# Nanobody variants against an acyl carrier protein

The target is an acyl carrier protein from Bacillota.

Target sequence: MNFEEKIISIIKNNTEGKNKDVTISTDIRKDLGIDSFDSLMVITALEDEFSIYIPDTDFEGINTVSDIIRLLLEKYPDLGEKSYD

Starting nanobody, numbered sequentially rather than by an antibody scheme: QVQLQESGGGLVQAGGSLRLSCAASGILISGNILAWYRQTPGKQRERIAIIWSDNSTEYVDSVKGRFTISRDDAKNTMYLQMNSLIPEDTAVYYCNLLFQLGRTRRIFWGRGTQVTVSS

Co-folded model of the target and the binder:
């Protein structure tokens, strides 16, 4: 799968999004209702998948899936060039 | 090697009680965040209880007043006391540990234990 699809998969697996349509425009707080524990789980899953570090302060400003994609590609542009399982 | 092992599941009549245990090896539970999840076939895993590193607790509404999460750091074990069980509580129950030290975060899961509540 591509980078966007992998991000969506991680979010679905770590929130209540598995039974919902999750797109790049989905707001993870308003549409998926994540709380502070869910945020830690999502951050940790992203860090583990991509072998990266995401400061909590960077994630505080994140609302949509596209915000996550933008944050990660700004810091780690090569992530967008890979295929993922 | 980190392992989380649940025990205490089984078959129980509605109205009954069970106590689940989650024994950790290869990692200390002290200072970390622990949770119980459950999953019914065909549904997403649902978090039902959290115990934070300061021992504060949170529950989903469907289990409040019936379930109690606790931990014994000396035994390196987390517990879930489940009272007033109903058939809707039938699920596989998973323990979860979120490890945080400095910049390092890791998620660990148990293999799960089946709880079946008969009417």
């Amino acid at each position: 799968m591509n980078f966007e699809e992998k991000i969506i998969s991680i979010i679905k697996n770590n929130t209540e999004g598995k039974n919902k349509d999750v797109t790049i425009s989905t707001d993870i707080r308003k549409d998926l209702g994540i709380d502070s524990f869910d945020s830690l789980m999502v951050i940790t899953a992203l860090e583990d998948e991509f072998s990266i570090y995401i400061p909590d302060t960077d994630f505080e400003g994140i609302n949509t899936v596209s915000d996550i994609i933008r944050l990660l590609l700004e810091k780690y542009p090569d992530l967008g060039e890979k295929s993922y399982d | 090697q980190v392992q989380l092992q649940e025990s205490g599941g089984g078959l129980v009549q509605a109205g009954g009680s069970l106590r689940l245990s989650c024994a950790a090896s290869g990692i200390l539970i002290s200072g970390n965040i622990l949770a119980w999840y459950r999953q019914t076939p065909g549904k997403q895993r649902e978090r039902i209880a959290i115990i934070w590193s300061d021992n504060s607790t949170e529950y989903v509404d469907s289990v409040k007043g019936r379930f109690t999460i606790s931990r014994d750091d000396a035994k390196n074990t987390m517990y879930l006391q489940m009272n007033s069980l109903i058939p809707e509580d039938t699920a596989v129950y998973y323990c979860n540990l979120l490890f945080q030290l400095g910049r390092t975060r890791r998620i660990f899961w148990g293999r799960g234990t089946q709880v079946t509540v008969s009417s």

All structures and binding effects here are computed, not measured.

## Variant 1

Q: How is I33F + I50V + Q100R + R105S expected to bind relative to the starting design?

A: Likely better, so it becomes the incumbent. In the binder's CDR3, Q100 only grazes target L40, while R105 forms salt bridges with target E47 and D56 and a hydrogen bond to the I54 backbone. R100 takes over those bonds, S105 hydrogen-bonds to target E47, and binder R106 gains a salt bridge with target D48. CDR1 position 33 shifts from target F37 to L40, while CDR2 position 50 stays against F37. Arginine plausibly suits this acidic patch, but no replacement can be credited alone.

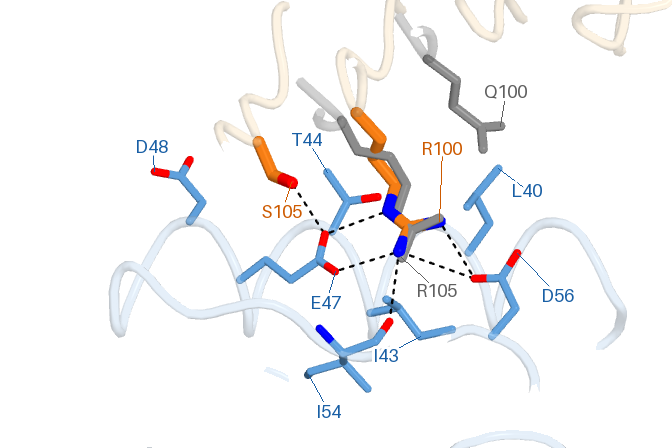
R105S and Q100R near target E47, I54 and D56, with old side chains gray, new ones orange and target residues blue. Only one of the repeated predictions is pictured each time, with dashes for its possible hydrogen bonds; the text follows the consensus of the predictions, so the two can differ.

## Variant 2

Q: How does V50Y + W52N + F99E + S105Y affect recognition of the target?

A: Predicted recognition suffers badly, and no reliable binding arrangement emerges. In the incumbent, CDR2 residues V50 and W52 cover target F37, while in CDR3, F99 skims target T44 and S105 bonds to E47. Losing the tryptophan's broad surface or adding negative charge near an acidic target could each be costly.

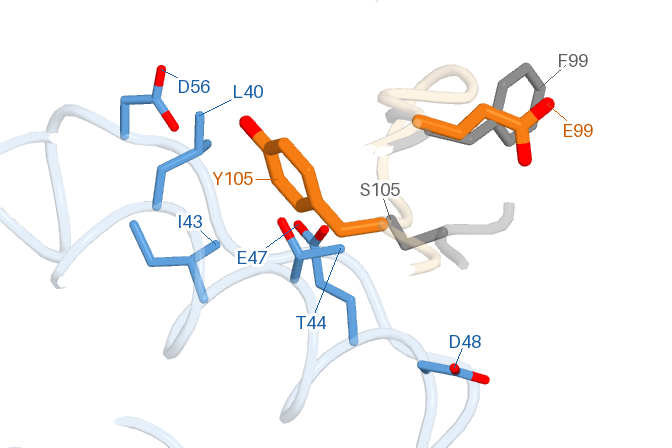
S105Y and F99E laid onto the incumbent's pose, near target T44, E47 and D48.

## Variant 3

Q: Suppose I107S is introduced. What happens to binding?

A: It probably weakens sharply, and the complex can no longer be modelled with confidence. I107, in CDR3, rests against target M41, T44 and A45. Small, polar serine presumably cannot cover this largely nonpolar stretch of helix.

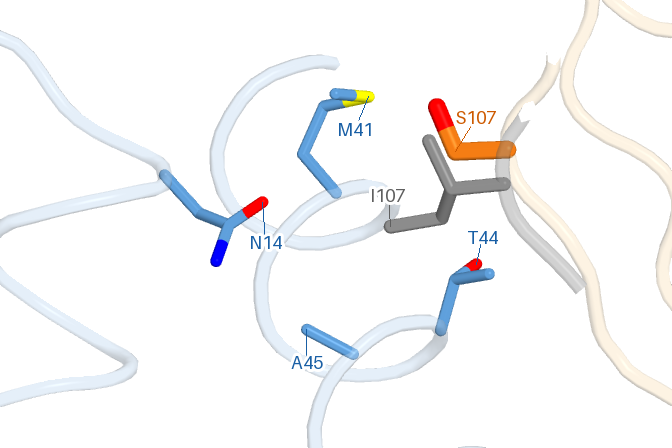
I107S near target M41, T44 and A45.

## Variant 4

Q: Is L98I + I107S a gain-of-affinity change?

A: No, predicted affinity falls steeply. In CDR3, I98 keeps leucine's contacts with target F37, L40 and M41 and adds T44. However, S107 only brushes target M41 and T44, and binder R100 loses T44. I98 does not make up for the serine.

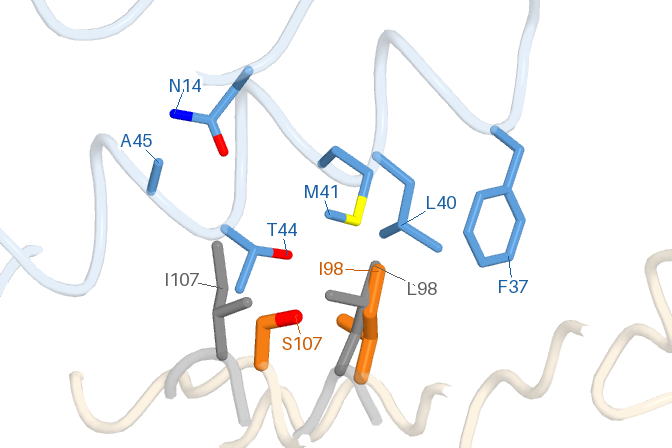
L98I and I107S near target F37, L40, M41 and T44.

## Variant 5

Q: Does N96F bind more tightly or more loosely than the incumbent?

A: Far more loosely, by prediction, with no dependable placement on the target. N96, at the base of CDR3, lies just within reach of target F37 and M41. A phenyl ring might seem to suit those hydrophobic neighbours, but there may be no room for it.

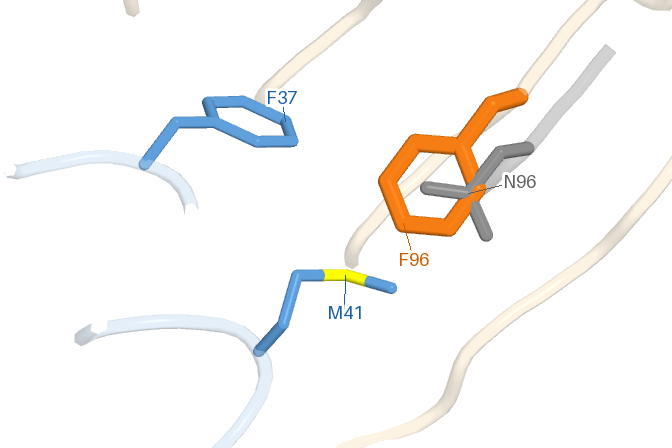
N96F near target F37 and M41.

## Variant 6

Q: True or false: W52G + R100M + S105R + R106K outperforms the incumbent.

A: False, it is predicted to fall far short. Glycine gives up W52's contacts with target S36, F37 and L40. Uncharged M100 touches target L40 but loses arginine's polar bonds. R105 picks up the salt bridges to target E47 and D56, and K106 retains the one to D48. With the charge pairs preserved, the missing tryptophan is a reasonable suspect.

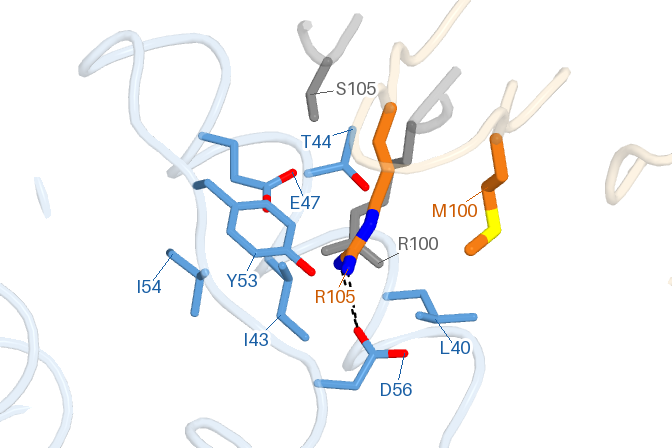
S105R and R100M near target L40, E47 and D56.

## Variant 7

Q: What is the expected outcome of A35E + R103L + S105R + I107T?

A: Binding is likely much impaired, and the pose becomes uncertain. CDR1 residue A35 sits against target F37, an awkward place for a charged glutamate. In CDR3, T107 makes a hydrophobic contact more polar, S105 is no longer there to bond to target E47, and R103 has no consistent contact to lose. Their separate effects are unknown.

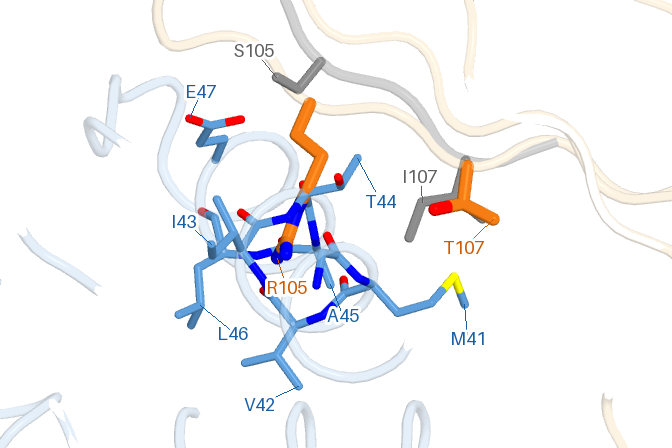
S105R and I107T laid onto the incumbent's pose, near target M41, T44, A45 and E47.

## Variant 8

Q: What does N96A + L98F do to recognition?

A: Computed recognition deteriorates greatly, leaving no trustworthy model of the complex. L98 nestles among target F37, L40 and M41, where a rigid ring may fit poorly. Trimming nearby N96, at the edge of that patch, may also contribute.

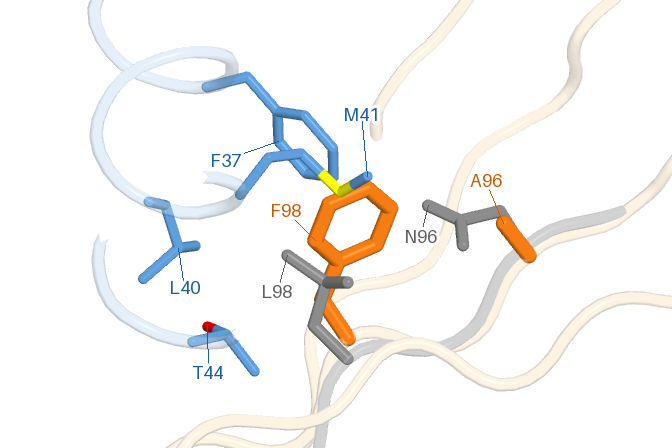
L98F and N96A laid onto the incumbent's pose, near target F37, L40 and M41.

## Variant 9

Q: If R100N + S105R is introduced, what becomes of binding?

A: It probably weakens. N100 is too short to do more than graze target L40, and R105 assumes the bonds to target E47, D56 and the I54 backbone. Binder R106 loses its salt bridge with target D48, and binder E58 approaches the like-charged target D35. Position 100 appears to be the better place for the arginine.

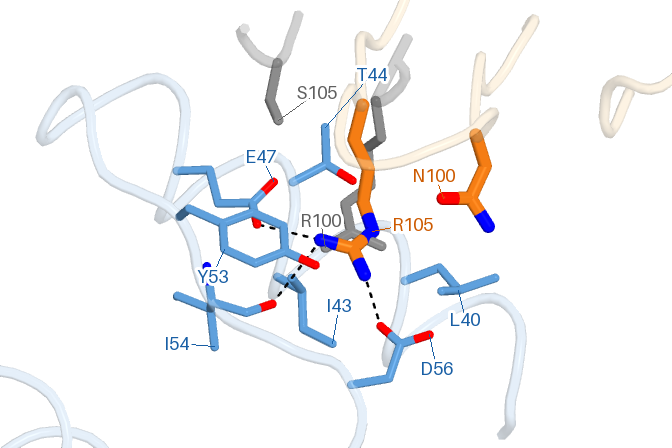
S105R and R100N near target E47, I54 and D56.

## Variant 10

Q: Does L101R + R106K bring a gain in affinity?

A: Yes, predicted affinity improves, and this becomes the incumbent. CDR3 position 101 makes no lasting contact as either residue. K106 keeps the salt bridge to target D48 and also lies snugly against it, although binder E58 nears target D35. That closer fit could help, as could extra positive charge facing an acidic protein.

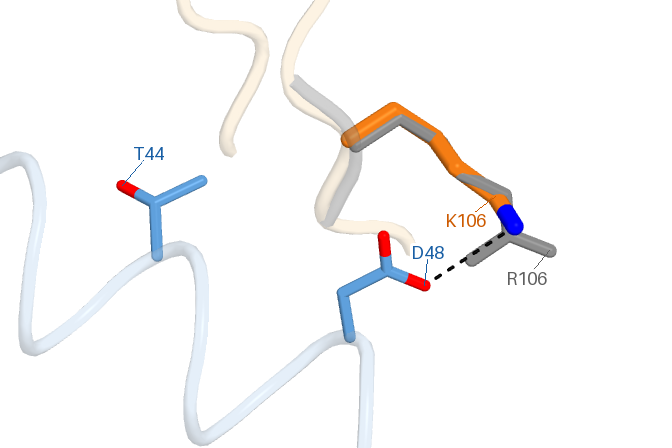
R106K near target T44 and D48.

## Variant 11

Q: Is binding tighter or looser with I29V + W52F + T104Y + S105R?

A: Looser, according to the prediction. Positions 29 in CDR1 and 104 in CDR3 stay clear of the target. F52 keeps target F37 but loses S36 and L40. R105 forms a salt bridge with target E47 and touches Y53, while binder R100 trades its bond to the target I54 backbone for one to T44. The smaller ring or competition between the arginines may be responsible.

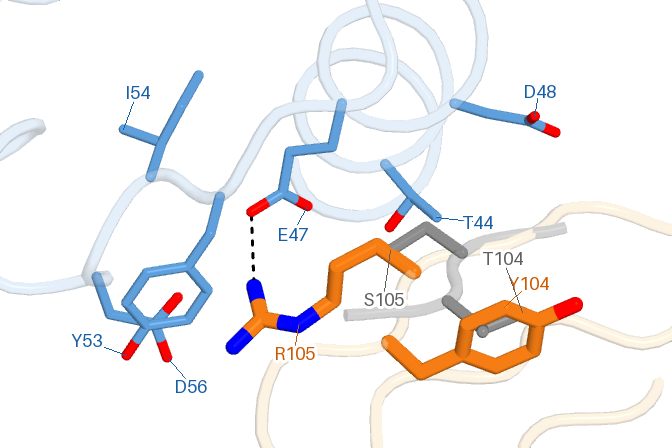
S105R and T104Y near target E47, Y53 and I54.

## Variant 12

Q: True or false: S53L outperforms the incumbent.

A: True, it is predicted to bind better, and it becomes the incumbent. Neither serine nor leucine at this CDR2 position holds a contact with the target. Elsewhere, binder R103 settles against target S51 and hydrogen-bonds to its backbone, while binder R100 shifts from target L40 and T44 to I43. The effect seems indirect, and the contacts do not reveal its cause.

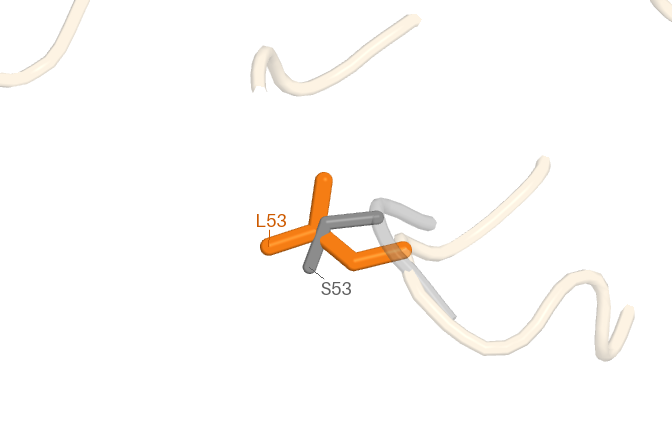
S53L, with no target residue close enough to draw.

## Variant 13

Q: How should L34N + V50Y + R100A + G102K compare with the incumbent?

A: Binding is likely far poorer. CDR1 position 34 still skims target F37, Y50 still contacts it, and K102 in CDR3 gains contact with target Y53. Alanine, however, forfeits R100's bonds to target E47, D56 and I54, probably a major cost. Binder W52 also loses target L40, and binder R103 loses target S51.

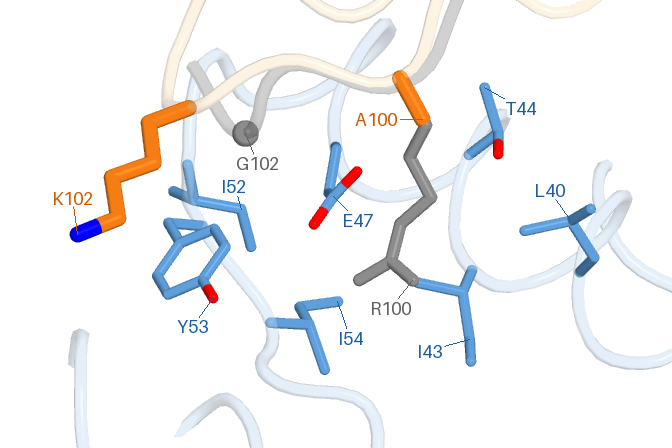
R100A and G102K near target T44, E47, Y53 and I54.

## Variant 14

Q: How well does the binder recognise the target after V50I + W52F?

A: Much less well, the modelling suggests. I50 meets target F37 as valine does, but F52 only brushes it, whereas tryptophan spans target S36, F37 and L40. Binder R103 also loses a backbone hydrogen bond with target I52. Aromatic character alone seems insufficient at position 52, though I50 may share the cost.

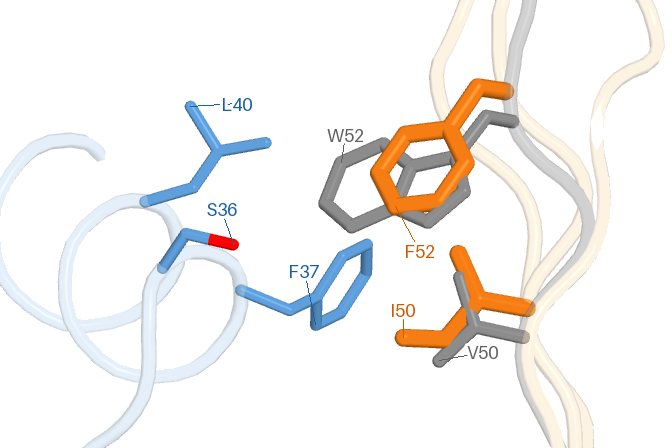
W52F and V50I near target S36, F37 and L40.

## Variant 15

Q: Suppose the binder carries L34I + L98Y + R103S + I107V. What happens?

A: Binding probably weakens drastically, and no convincing pose is found. L34 is peripheral, but the other replacements alter established contacts: L98 with target F37, L40 and M41, R103 with target S51 and I52, and I107 with target M41, T44 and A45. Tyrosine may crowd its site while valine underfills its own.

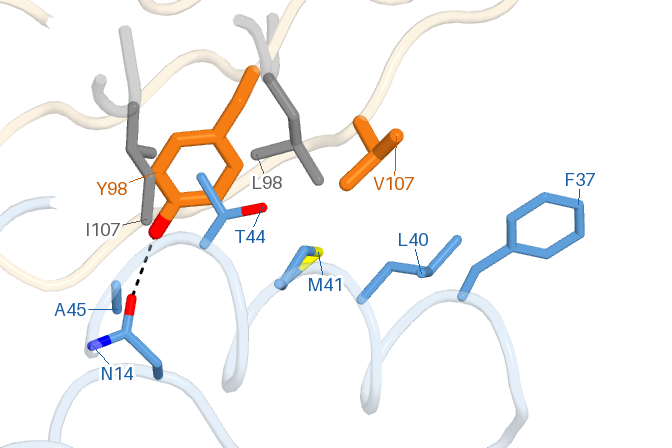
L98Y and I107V near target F37, L40, M41 and A45.

## Variant 16

Q: Is R100Q + S105R a gain-of-affinity pair?

A: No, computed affinity drops heavily, so the incumbent stays. Restoring these starting residues hands the bonds with target E47, D56 and I54 back to R105, leaving Q100 only faint contacts. Binder L98 loses target F37, and binder R103 loses target S51 while gaining Y53. The same salt bridges seem to serve less well from position 105.

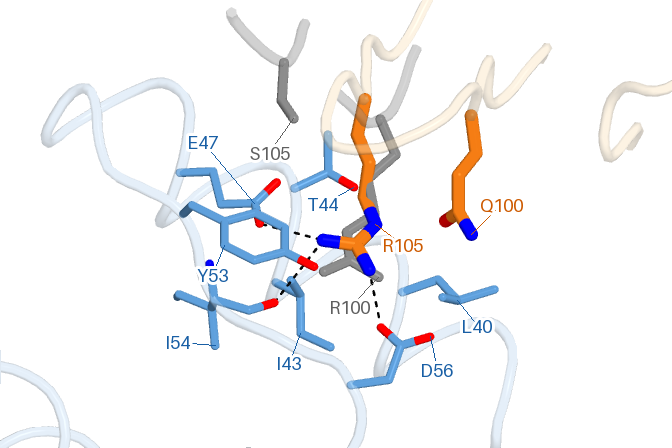
S105R and R100Q near target E47, I54 and D56.

## Variant 17

Q: Does L98W tighten or loosen binding?

A: It is predicted to loosen it greatly, with no credible pose remaining. Tryptophan is probably too bulky for leucine's place among target F37, L40 and M41. This lone replacement agrees with the variants carrying phenylalanine or tyrosine here.

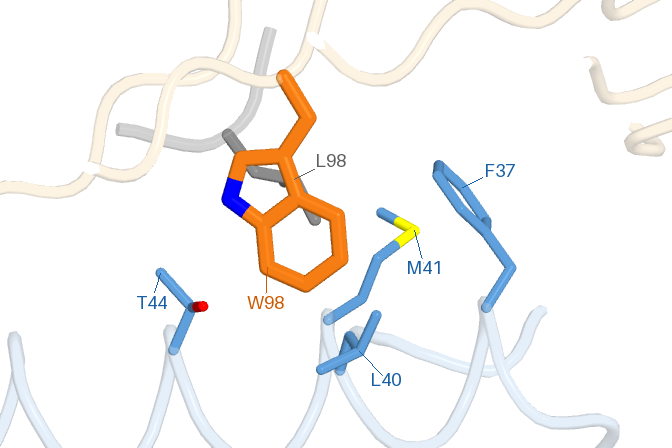
L98W near target F37, L40 and M41.

## The resulting design

The best design is variant 12, which carries I33F + I50V + S53L + Q100R + L101R + R105S + R106K. It is predicted to bind far better than the start, with a confidently modelled interface.

Final sequence: QVQLQESGGGLVQAGGSLRLSCAASGILISGNFLAWYRQTPGKQRERIAVIWLDNSTEYVDSVKGRFTISRDDAKNTMYLQMNSLIPEDTAVYYCNLLFRRGRTSKIFWGRGTQVTVSS

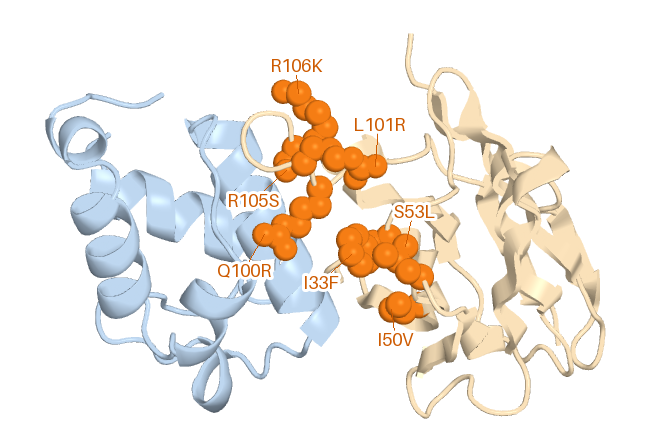
The final complex, with the target pale blue, the binder pale orange and side chains that differ from the start as orange spheres.

## What this target wants from a binder

The predictions favor close hydrophobic cover of the target helix bearing F37, L40, M41 and A45. The binder supplies it with tryptophan at 52, leucine at 98 and isoleucine at 107, supported by F33, A35, V50 and framework W109.

They also favor positive charges facing the surrounding acids: binder R100 at target E47 and D56, binder K106 at target D48, and framework R47 at target D35 and D38. Serine at binder position 105 goes well with R100, and binder R103 adds hydrogen bonds to the backbone of the target's S51–I52 loop. Binder L53 appears to help indirectly.

They disfavor aromatic rings at binder positions 96 and 98, and serine at 107. Every variant that shrinks W52, removes R100 or returns arginine to 105 is also predicted to bind worse, although those replacements are only seen in combination.